The target was a 4'-phosphopantetheinyl transferase family protein from Nocardia salmonicida.

Target sequence: MRVTVAQRRAADGEASSAVRRILRRHADFHGITDRDEVLNQPSGAPYCTLSEAHISLSHDEDWVAAATSTAPVGVDIQHAINVSPRFIRRLGCISTTEAAASWCVREAIAKVRGKGLSDAPWRYDLNINQPHGQFQEVFWLCVPLRNTTFLAAASTRPCVLVLQEVPDDDIRSADTHIPGPDHQRSPRPCRLDPL

Starting minibinder sequence: MSDDDDVDVPPDMFQVAPDRFVFQLPDGRTAYVIIRGGRVEVYRTDHRTADAAIMDGGLIDPDEYGEPITEPDADTQAKVDALVAAVRAARA

Computed backbone of the complex, before any changes:
């Protein structure tokens, strides 16, 4: 699994443009080509029209993330703000920060499992006191970003390494090879809503 | 939020507020359900909007409810009926 994260500036335009730019930097690793279109399934799950790569997209505020893999993958960004006492209690957490991190991981896992809310992610038996773990067949990690924001990534493959990127177009993968292709912009907007 | 408002909803459903509930639709979108004043309203809500409401316990702006579901399919109707029964049981 390869995960890339970036903090976009207001001048970067829409979040969809930033996410597509991230996917272009991944093109050489998972068979994603310049001709690929990223569409959404009715569930909201993104997919590539020509590539067999698994993709997951997320954004929150000025943060954007993309994950690609040969196996099912999920990525989520979550800002620890506006977390209700009911939600904190339901997750068995004691703070807004803990609940946001827990939900970030649960969302990433739910994307891998592909069942959305039917999987009842609030009921997952998770311990987020460690920065990584496993829920059933799903390996996960959680990395703090700036400003009480979390990045979670999950896959059916173990050993996920995430590089936390500095803002602007300086995006790097946590993988051994970072191609950095400067291809043309995505020709079509796509819906960026995660599952 | 008061525990008196809590409803023991079915395991695949979530209570976001005292009178607001969510569950998964067959097409993968989210049903946003409002049960108040003896009325039941069901909307096909965008995934991101529903996810934010789950976390913040907030009321979705009416402009963001999504499309009303006035003639639900059998699976959706069964979920709504189970939810209504759970609400009645909690507030009897």
């Amino acid at each position: 699994m390869r995960v890339t994260v970036a903090q976009r500036r207001a001048a970067d335009g829409e979040a969809s443009s930033a996410v597509r730019r991230i996917l272009r930097r991944h093109a050489d690793f998972h068979g994603i080509t310049d001709r690929d279109e990223v569409l959404n399934q009715p569930s909201g799950a993104p997919y590539c029209t020509l590539s067999e790569a698994h993709i997951s997209l997320s954004h929150d505020e000025d943060w954007v993330a993309a994950a690609t893999s040969t196996a099912p993958v999920g990525v989520d960004i979550q800002h620890a703000i506006n977390v209700s006492p009911r939600f904190i209690r339901r997750l068995g957490c004691i703070s807004t920060t803990e609940a946001a991190a827990s939900w970030c991981v649960r969302e990433a896992i739910a994307k891998v499992r592909g069942k959305g809310l039917s999987d009842a992610p609030w009921r997952y038996d998770l311990n987020i006191n460690q920065p990584h773990g496993q829920f059933q067949e799903v390996f996960w990690l959680c990395v703090p970003l700036r400003n009480t924001t979390f990045l979670a990534a999950a896959s059916t493959r173990p050993c996920v390494l995430v590089l936390q990127e500095v803002p602007d177009d300086d995006i790097r993968s946590a993988d051994t090879h970072i191609p950095g292709p400067d291809h043309q912009r995505s020709p079509r907007p796509c819906r960026l809503d995660p599952l | 939020m008061s525990d008196d408002d809590d409803v023991d909803v079915p395991p695949d459903m979530f209570q976001v507020a005292p009178d607001r509930f969510v569950f998964q639709l067959p097409d993968g979108r989210t049903a946003y359900v409002i049960i108040r004043g003896g009325r039941v309203e069901v909307y096909r809500t965008d995934h991101r909007t529903a996810d934010a409401a789950i976390m913040d316990g907030g009321l979705i702006d009416p402009d963001e409810y999504g499309e009303p579901i006035t003639e639900p399919d059998a699976d959706t109707q069964a979920k709504v009926d189970a939810l209504v029964a759970a609400v009645r049981a909690a507030r009897a």

All structures and effects described here were predicted by computation, not measured by experiment.

The first mutant carried Gln15→Tyr in the binder's first strand, where the glutamine had hydrogen-bonded to target Arg86. Predicted affinity declined sharply. The mutant could not be placed reliably on the target, so there were no new contacts to interpret. A bulky, rigid ring may have fitted poorly here.

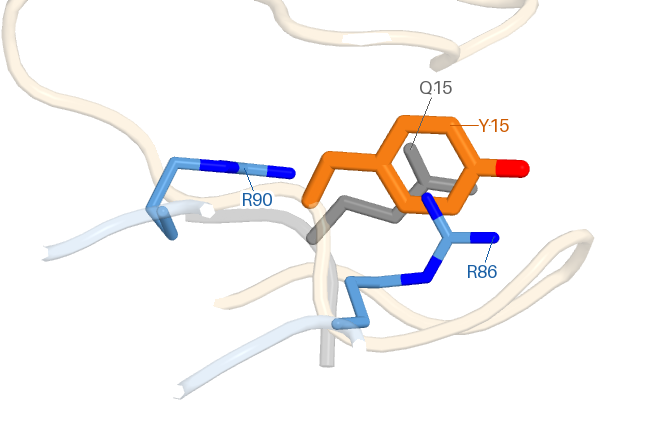
Gln15→Tyr beside target Arg86 and Arg90, with the old side chain gray, the new one orange and target residues blue. In every panel, a dashed line is a polar contact in that particular model; a bond that most other predictions lack is treated as absent in the text.

Asp6→Asn + Pro18→Val changed two binder loop residues. Asp6 had formed salt bridges with target Arg86 and Arg89, while Pro18 had only grazed Arg86. The pair was predicted to strongly disfavor binding. Asn6 merely brushed Arg86, Val18 made no lasting contact, and binder Arg48 left target His59. Removing a negative charge beside the arginines was a plausible cause, but the loss of proline's rigidity could also have mattered.

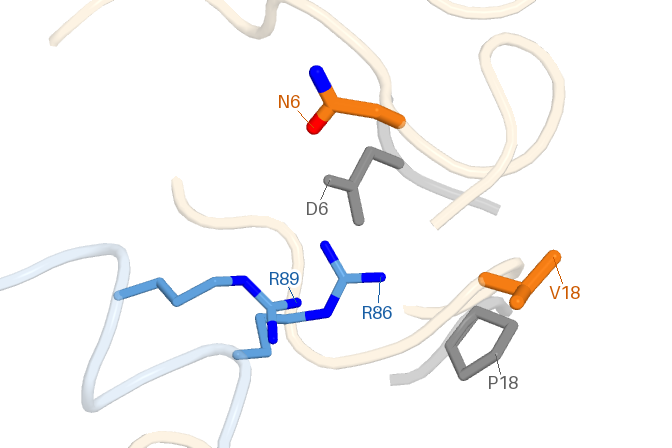
Asp6→Asn + Pro18→Val with target Arg86 and Arg89.

Asp46→Asn altered a binder loop residue that had no persistent contact with the target. The modelled interface bound about as well as that of the starting design. Asn46 also stayed unengaged, while binder Gln24 gained hydrogen bonds to target Ser118 and Arg48 again left His59. The charge at position 46 appeared dispensable.

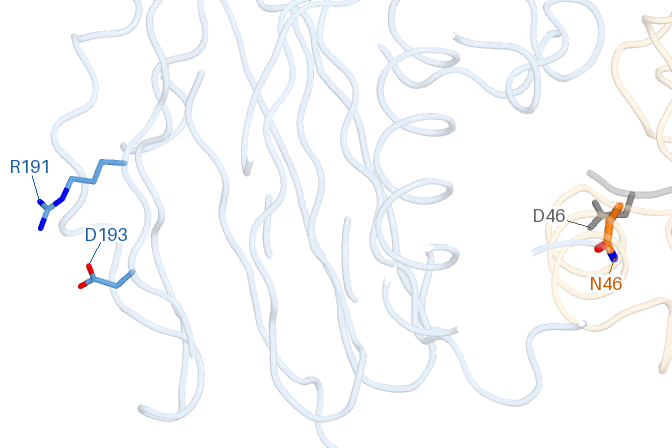
Asp46→Asn with target Arg191 and Asp193.

Asp12→Thr + Gln24→Ile came next. Binder Asp12 had lightly touched target Leu117, Ser118 and Trp122. Gln24, in the second strand, had lain against target Gly116, Leu117 and Ser118 and hydrogen-bonded to the Leu117 backbone. The complex was predicted to form far less readily. Ile24 still packed on Leu117 and Ser118 without the hydrogen bond, and Thr12 skimmed only Trp122. Either a branched side chain beside this target loop or the lost charge at position 12 might have been responsible.

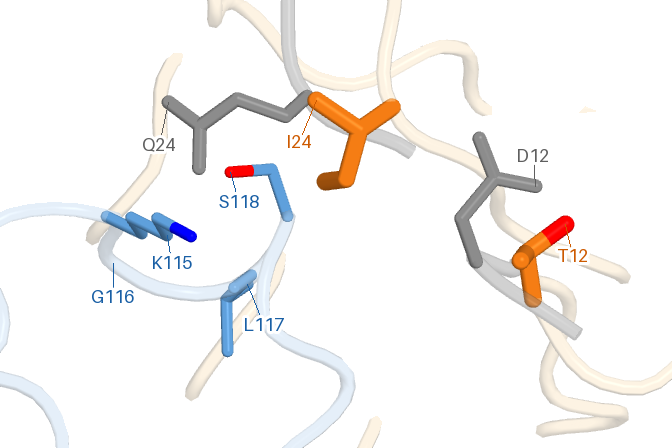
Asp12→Thr + Gln24→Ile with target Lys115, Gly116, Leu117 and Ser118.

Asp46→Glu + Met55→Leu combined the unengaged loop position with a residue in the binder's first helix. Met55 had packed against target Gln78, Val83 and Phe87, with its backbone hydrogen-bonded to Ser84. Carrying both replacements, the binder was expected to bind much worse than the best design so far. Glu46 found no partner, and Leu55 retained only Gln78 and Phe87. Binder Gln24 also lost its hydrogen bond to target Leu117, and Ile54 its packing there. Leucine's shorter reach may have contributed, but its effect could not be separated from that of Glu46.

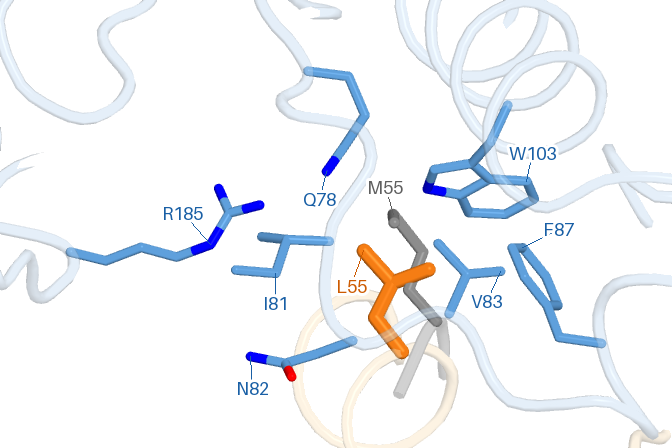
Met55→Leu with target Gln78, Val83, Phe87, Trp103 and neighboring residues.

Phe14→Ile replaced a first-strand residue of the binder that had nestled against target Phe87, Arg90 and Trp122. Computed affinity declined. Ile14 kept both aromatic partners but no longer reached Arg90, and the bond between the backbones of binder Met55 and target Ser84 disappeared. Isoleucine, though hydrophobic, was probably too short and branched to span this patch.

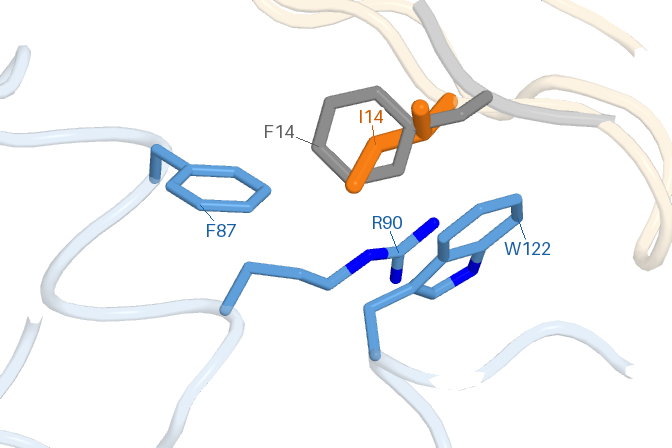
Phe14→Ile with target Phe87, Arg90 and Trp122.

Arg48→Asp + Gly57→Asp placed acids in the binder's first helix and the following loop. Arg48 had rested on target His59, and Gly57 had been in slight contact with Ser84. In the prediction, the pair disfavored binding. Asp48 had no stable partner and Asp57 still only grazed Ser84. Since the His59 contact had already been lost once at no cost, the added negative charge or the loss of glycine's flexibility seemed likelier explanations.

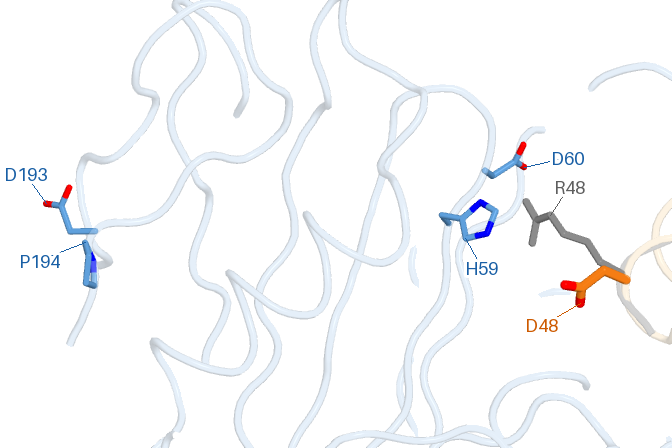
Arg48→Asp with target His59, Asp60, Asp193 and Pro194.

Ser2→Ala + Phe14→Glu changed a binder residue that had just brushed target Arg86, along with the ring packed on Phe87, Arg90 and Trp122. The interface was predicted to bind far worse, and no dependable binding arrangement emerged. A carboxylate against two aromatic side chains was the likelier cause, even with Arg90 nearby, although Ala2 was not tested separately.

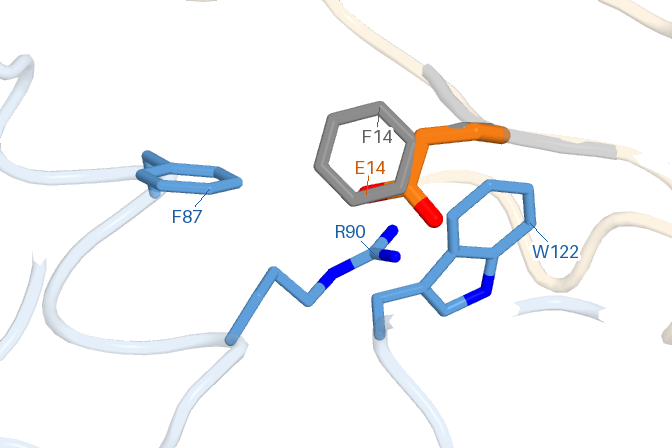
Phe14→Glu laid onto the earlier design's pose, with target Phe87, Arg90 and Trp122.

Phe14→Met + Asp56→His revisited that aromatic patch and also changed the first-helix residue that had packed on target Asn82. The modelled complex formed more readily, and this mutant became the best design so far. Met14 preserved the contacts with Phe87, Arg90 and Trp122, presumably because its long, flexible chain could cover what isoleucine could not. His56 kept the packing on Asn82 and added a hydrogen bond to its backbone, which a charged aspartate could not donate. Both replacements were carried forward, though neither could be credited alone.

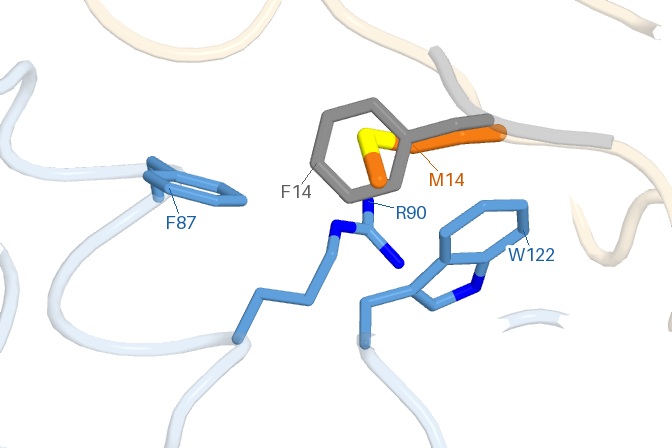
Phe14→Met with target Phe87, Arg90 and Trp122.

Asp12→Glu lengthened the binder acid at the fringe of target Leu117, Ser118 and Trp122. Carrying it, the binder was predicted to bind much like the best design so far. Glu12 touched the same residues just as lightly, suggesting that this edge had room for a longer acid but little to offer it. The replacement was not kept.

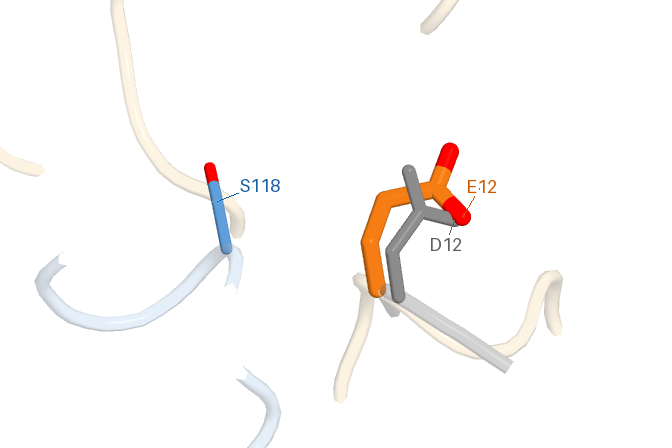
Asp12→Glu with target Ser118.

Pro18→Glu + Gln24→Ala followed. Binder Pro18 had skimmed target Arg86, while Gln24 had packed on Gly116 and Leu117 and, in this background, hydrogen-bonded to both Leu117 and Ser118. Predicted affinity held steady, and neither replacement was retained. Ala24 packed on Leu117 and Ser118, and Glu18 remained marginal. Elsewhere, binder Asp5 gained a salt bridge to target Arg86 and His47 a hydrogen bond to Glu107. Unless these gains masked a loss, the hydrogen bonds of Gln24 were not essential, so their absence was probably not the whole problem in the Ile24 mutant.

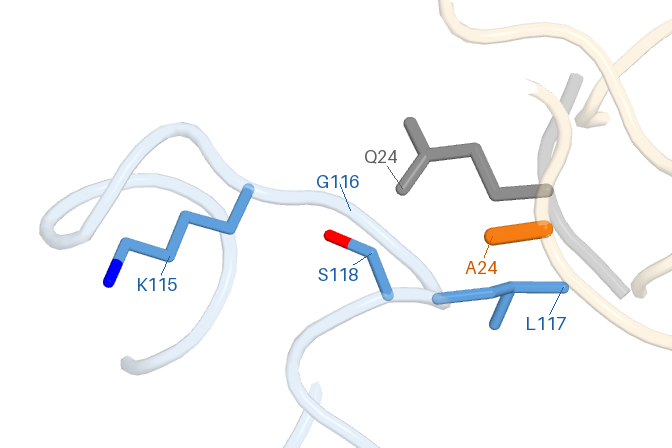
Gln24→Ala with target Lys115, Gly116, Leu117 and Ser118.

Asp46→Glu was then made alone, at the binder loop position without a lasting target contact. It was computed to strongly disfavor binding. Glu46 still had no partner, yet binder Gln24 and Ile54 again lost their hydrogen bond and packing with target Leu117, and Met55 lost the bond between its backbone and that of Ser84. No direct contact explained this. Because asparagine had been tolerated, the extra length may have disturbed the loop leading into the first helix. The earlier Leu55 mutant might therefore have suffered mainly from Glu46.

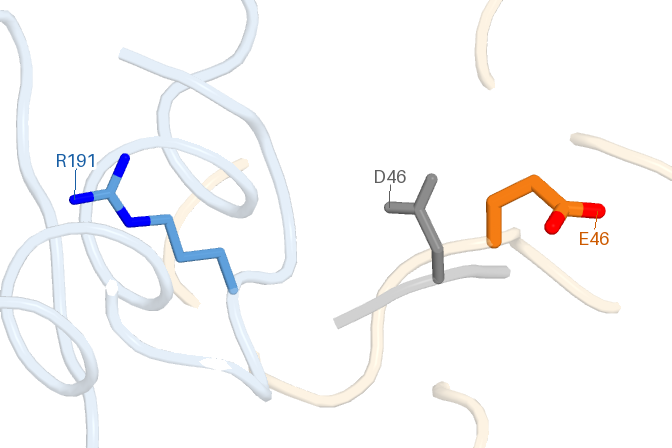
Asp46→Glu with target Arg191.

Asp51→Asn altered a first-helix residue of the binder whose negative charge had sat close to that of target Glu107. The predicted interface bound better, making this the best design so far. Asn51 hydrogen-bonded to target Gln78 and Trp103, while binder His47 bonded to Glu107 and Met55 gained packing on Ala100. A neutral amide of nearly the same size apparently relieved the repulsion while offering both a donor and an acceptor. Asn51 was carried forward.

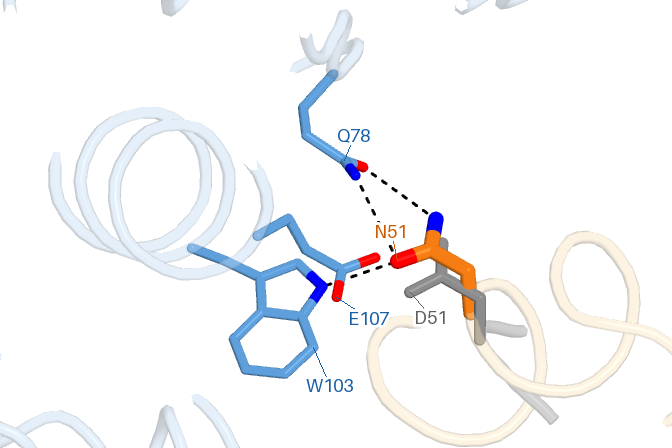
Asp51→Asn with target Gln78, Trp103 and Glu107.

Asp27→Glu + Arg44→Lys preserved both charges. The binder's loop residue Asp27 had grazed target Pro42 and Ser43, and Arg44, in the fourth strand, had made no regular contact. The complex was expected to form about as readily, and the pair was set aside. Glu27 and Lys44 behaved like their predecessors. Binder Gly28 gained a backbone hydrogen bond to target Ser43 as Thr30 lost its packing on Leu117, possibly an even trade.

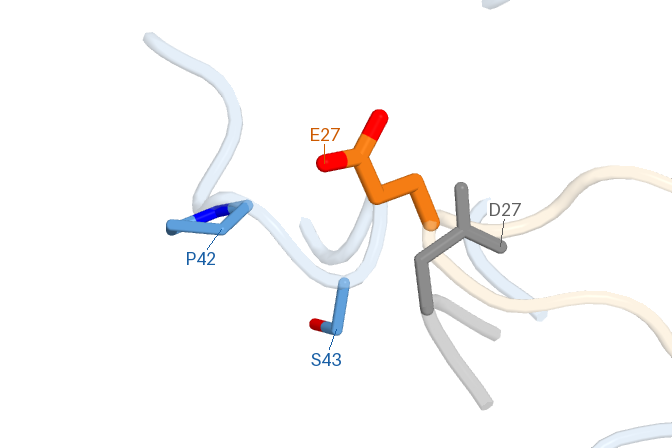
Asp27→Glu with target Pro42 and Ser43.

Gln15→Lys + Asp61→Gly changed a binder residue that by then only brushed target Arg86 and Arg90, together with a loop residue lacking any persistent contact. Carrying these, the binder was predicted to bind like the best design so far, which stayed unchanged. Lys15 brought a positive charge near Arg86, and binder Asp6 lost its salt bridge to that arginine. New backbone hydrogen bonds from Lys15 to target Arg90 and from Gly28 to Ser43 may have compensated. Tolerance of flexible lysine fitted the idea that tyrosine's shape had been the earlier difficulty, although the backgrounds differed.

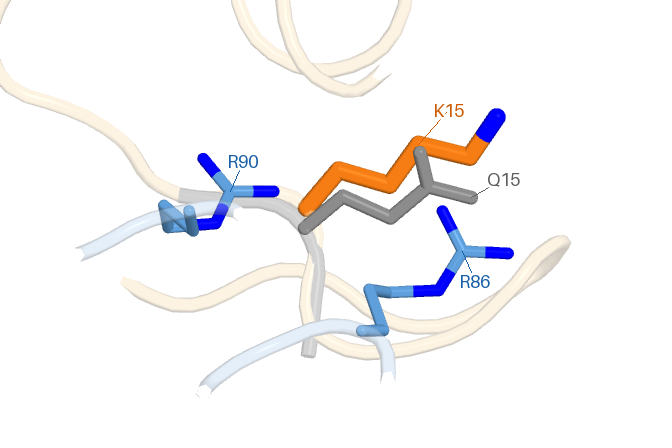
Gln15→Lys with target Arg86 and Arg90.

The best design overall carried Phe14→Met + Asp51→Asn + Asp56→His. It was predicted to bind far better than the starting design, with a confidently modelled interface.

Final sequence: MSDDDDVDVPPDMMQVAPDRFVFQLPDGRTAYVIIRGGRVEVYRTDHRTANAAIMHGGLIDPDEYGEPITEPDADTQAKVDALVAAVRAARA

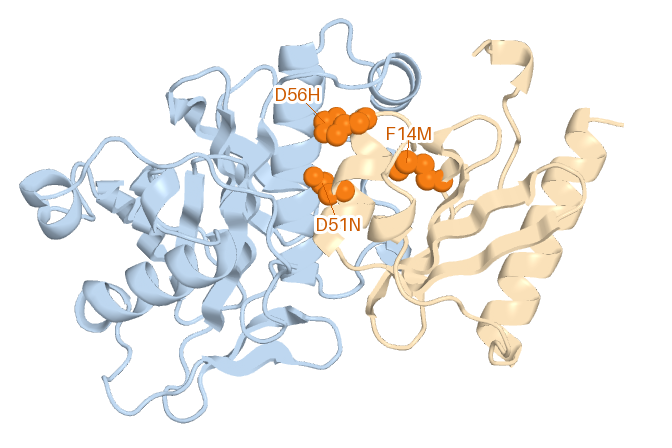
The final complex, with the target pale blue, the binder pale orange and side chains differing from the start shown as orange spheres.

The predictions favored a long hydrophobic side chain at binder position 14, methionine or phenylalanine, spanning target Phe87, Arg90 and Trp122. In the final design, binder Ile54 and Met55 covered target Phe87 and Trp103, with the Met55 backbone bonded to Ser84, while binder Val22, Gln24, Thr30 and Ile54 surrounded target Leu117.

The preferred charge depended on the location. An acid at binder position 6 suited target Arg86 and Arg89, whereas position 51, near Glu107, called for a neutral amide that could bond to Gln78 and Trp103. This was the only gain traced to a single replacement. Binder His47 bonded to target Glu107, and His56 to the Asn82 backbone.

The predictions argued most directly against tyrosine at binder position 15, isoleucine at 14 and glutamate at 46, even though that position made no steady contact. Glutamate at 14, isoleucine at 24, asparagine at 6 and acids at 48 and 57 also warranted caution, but were tested only in pairs.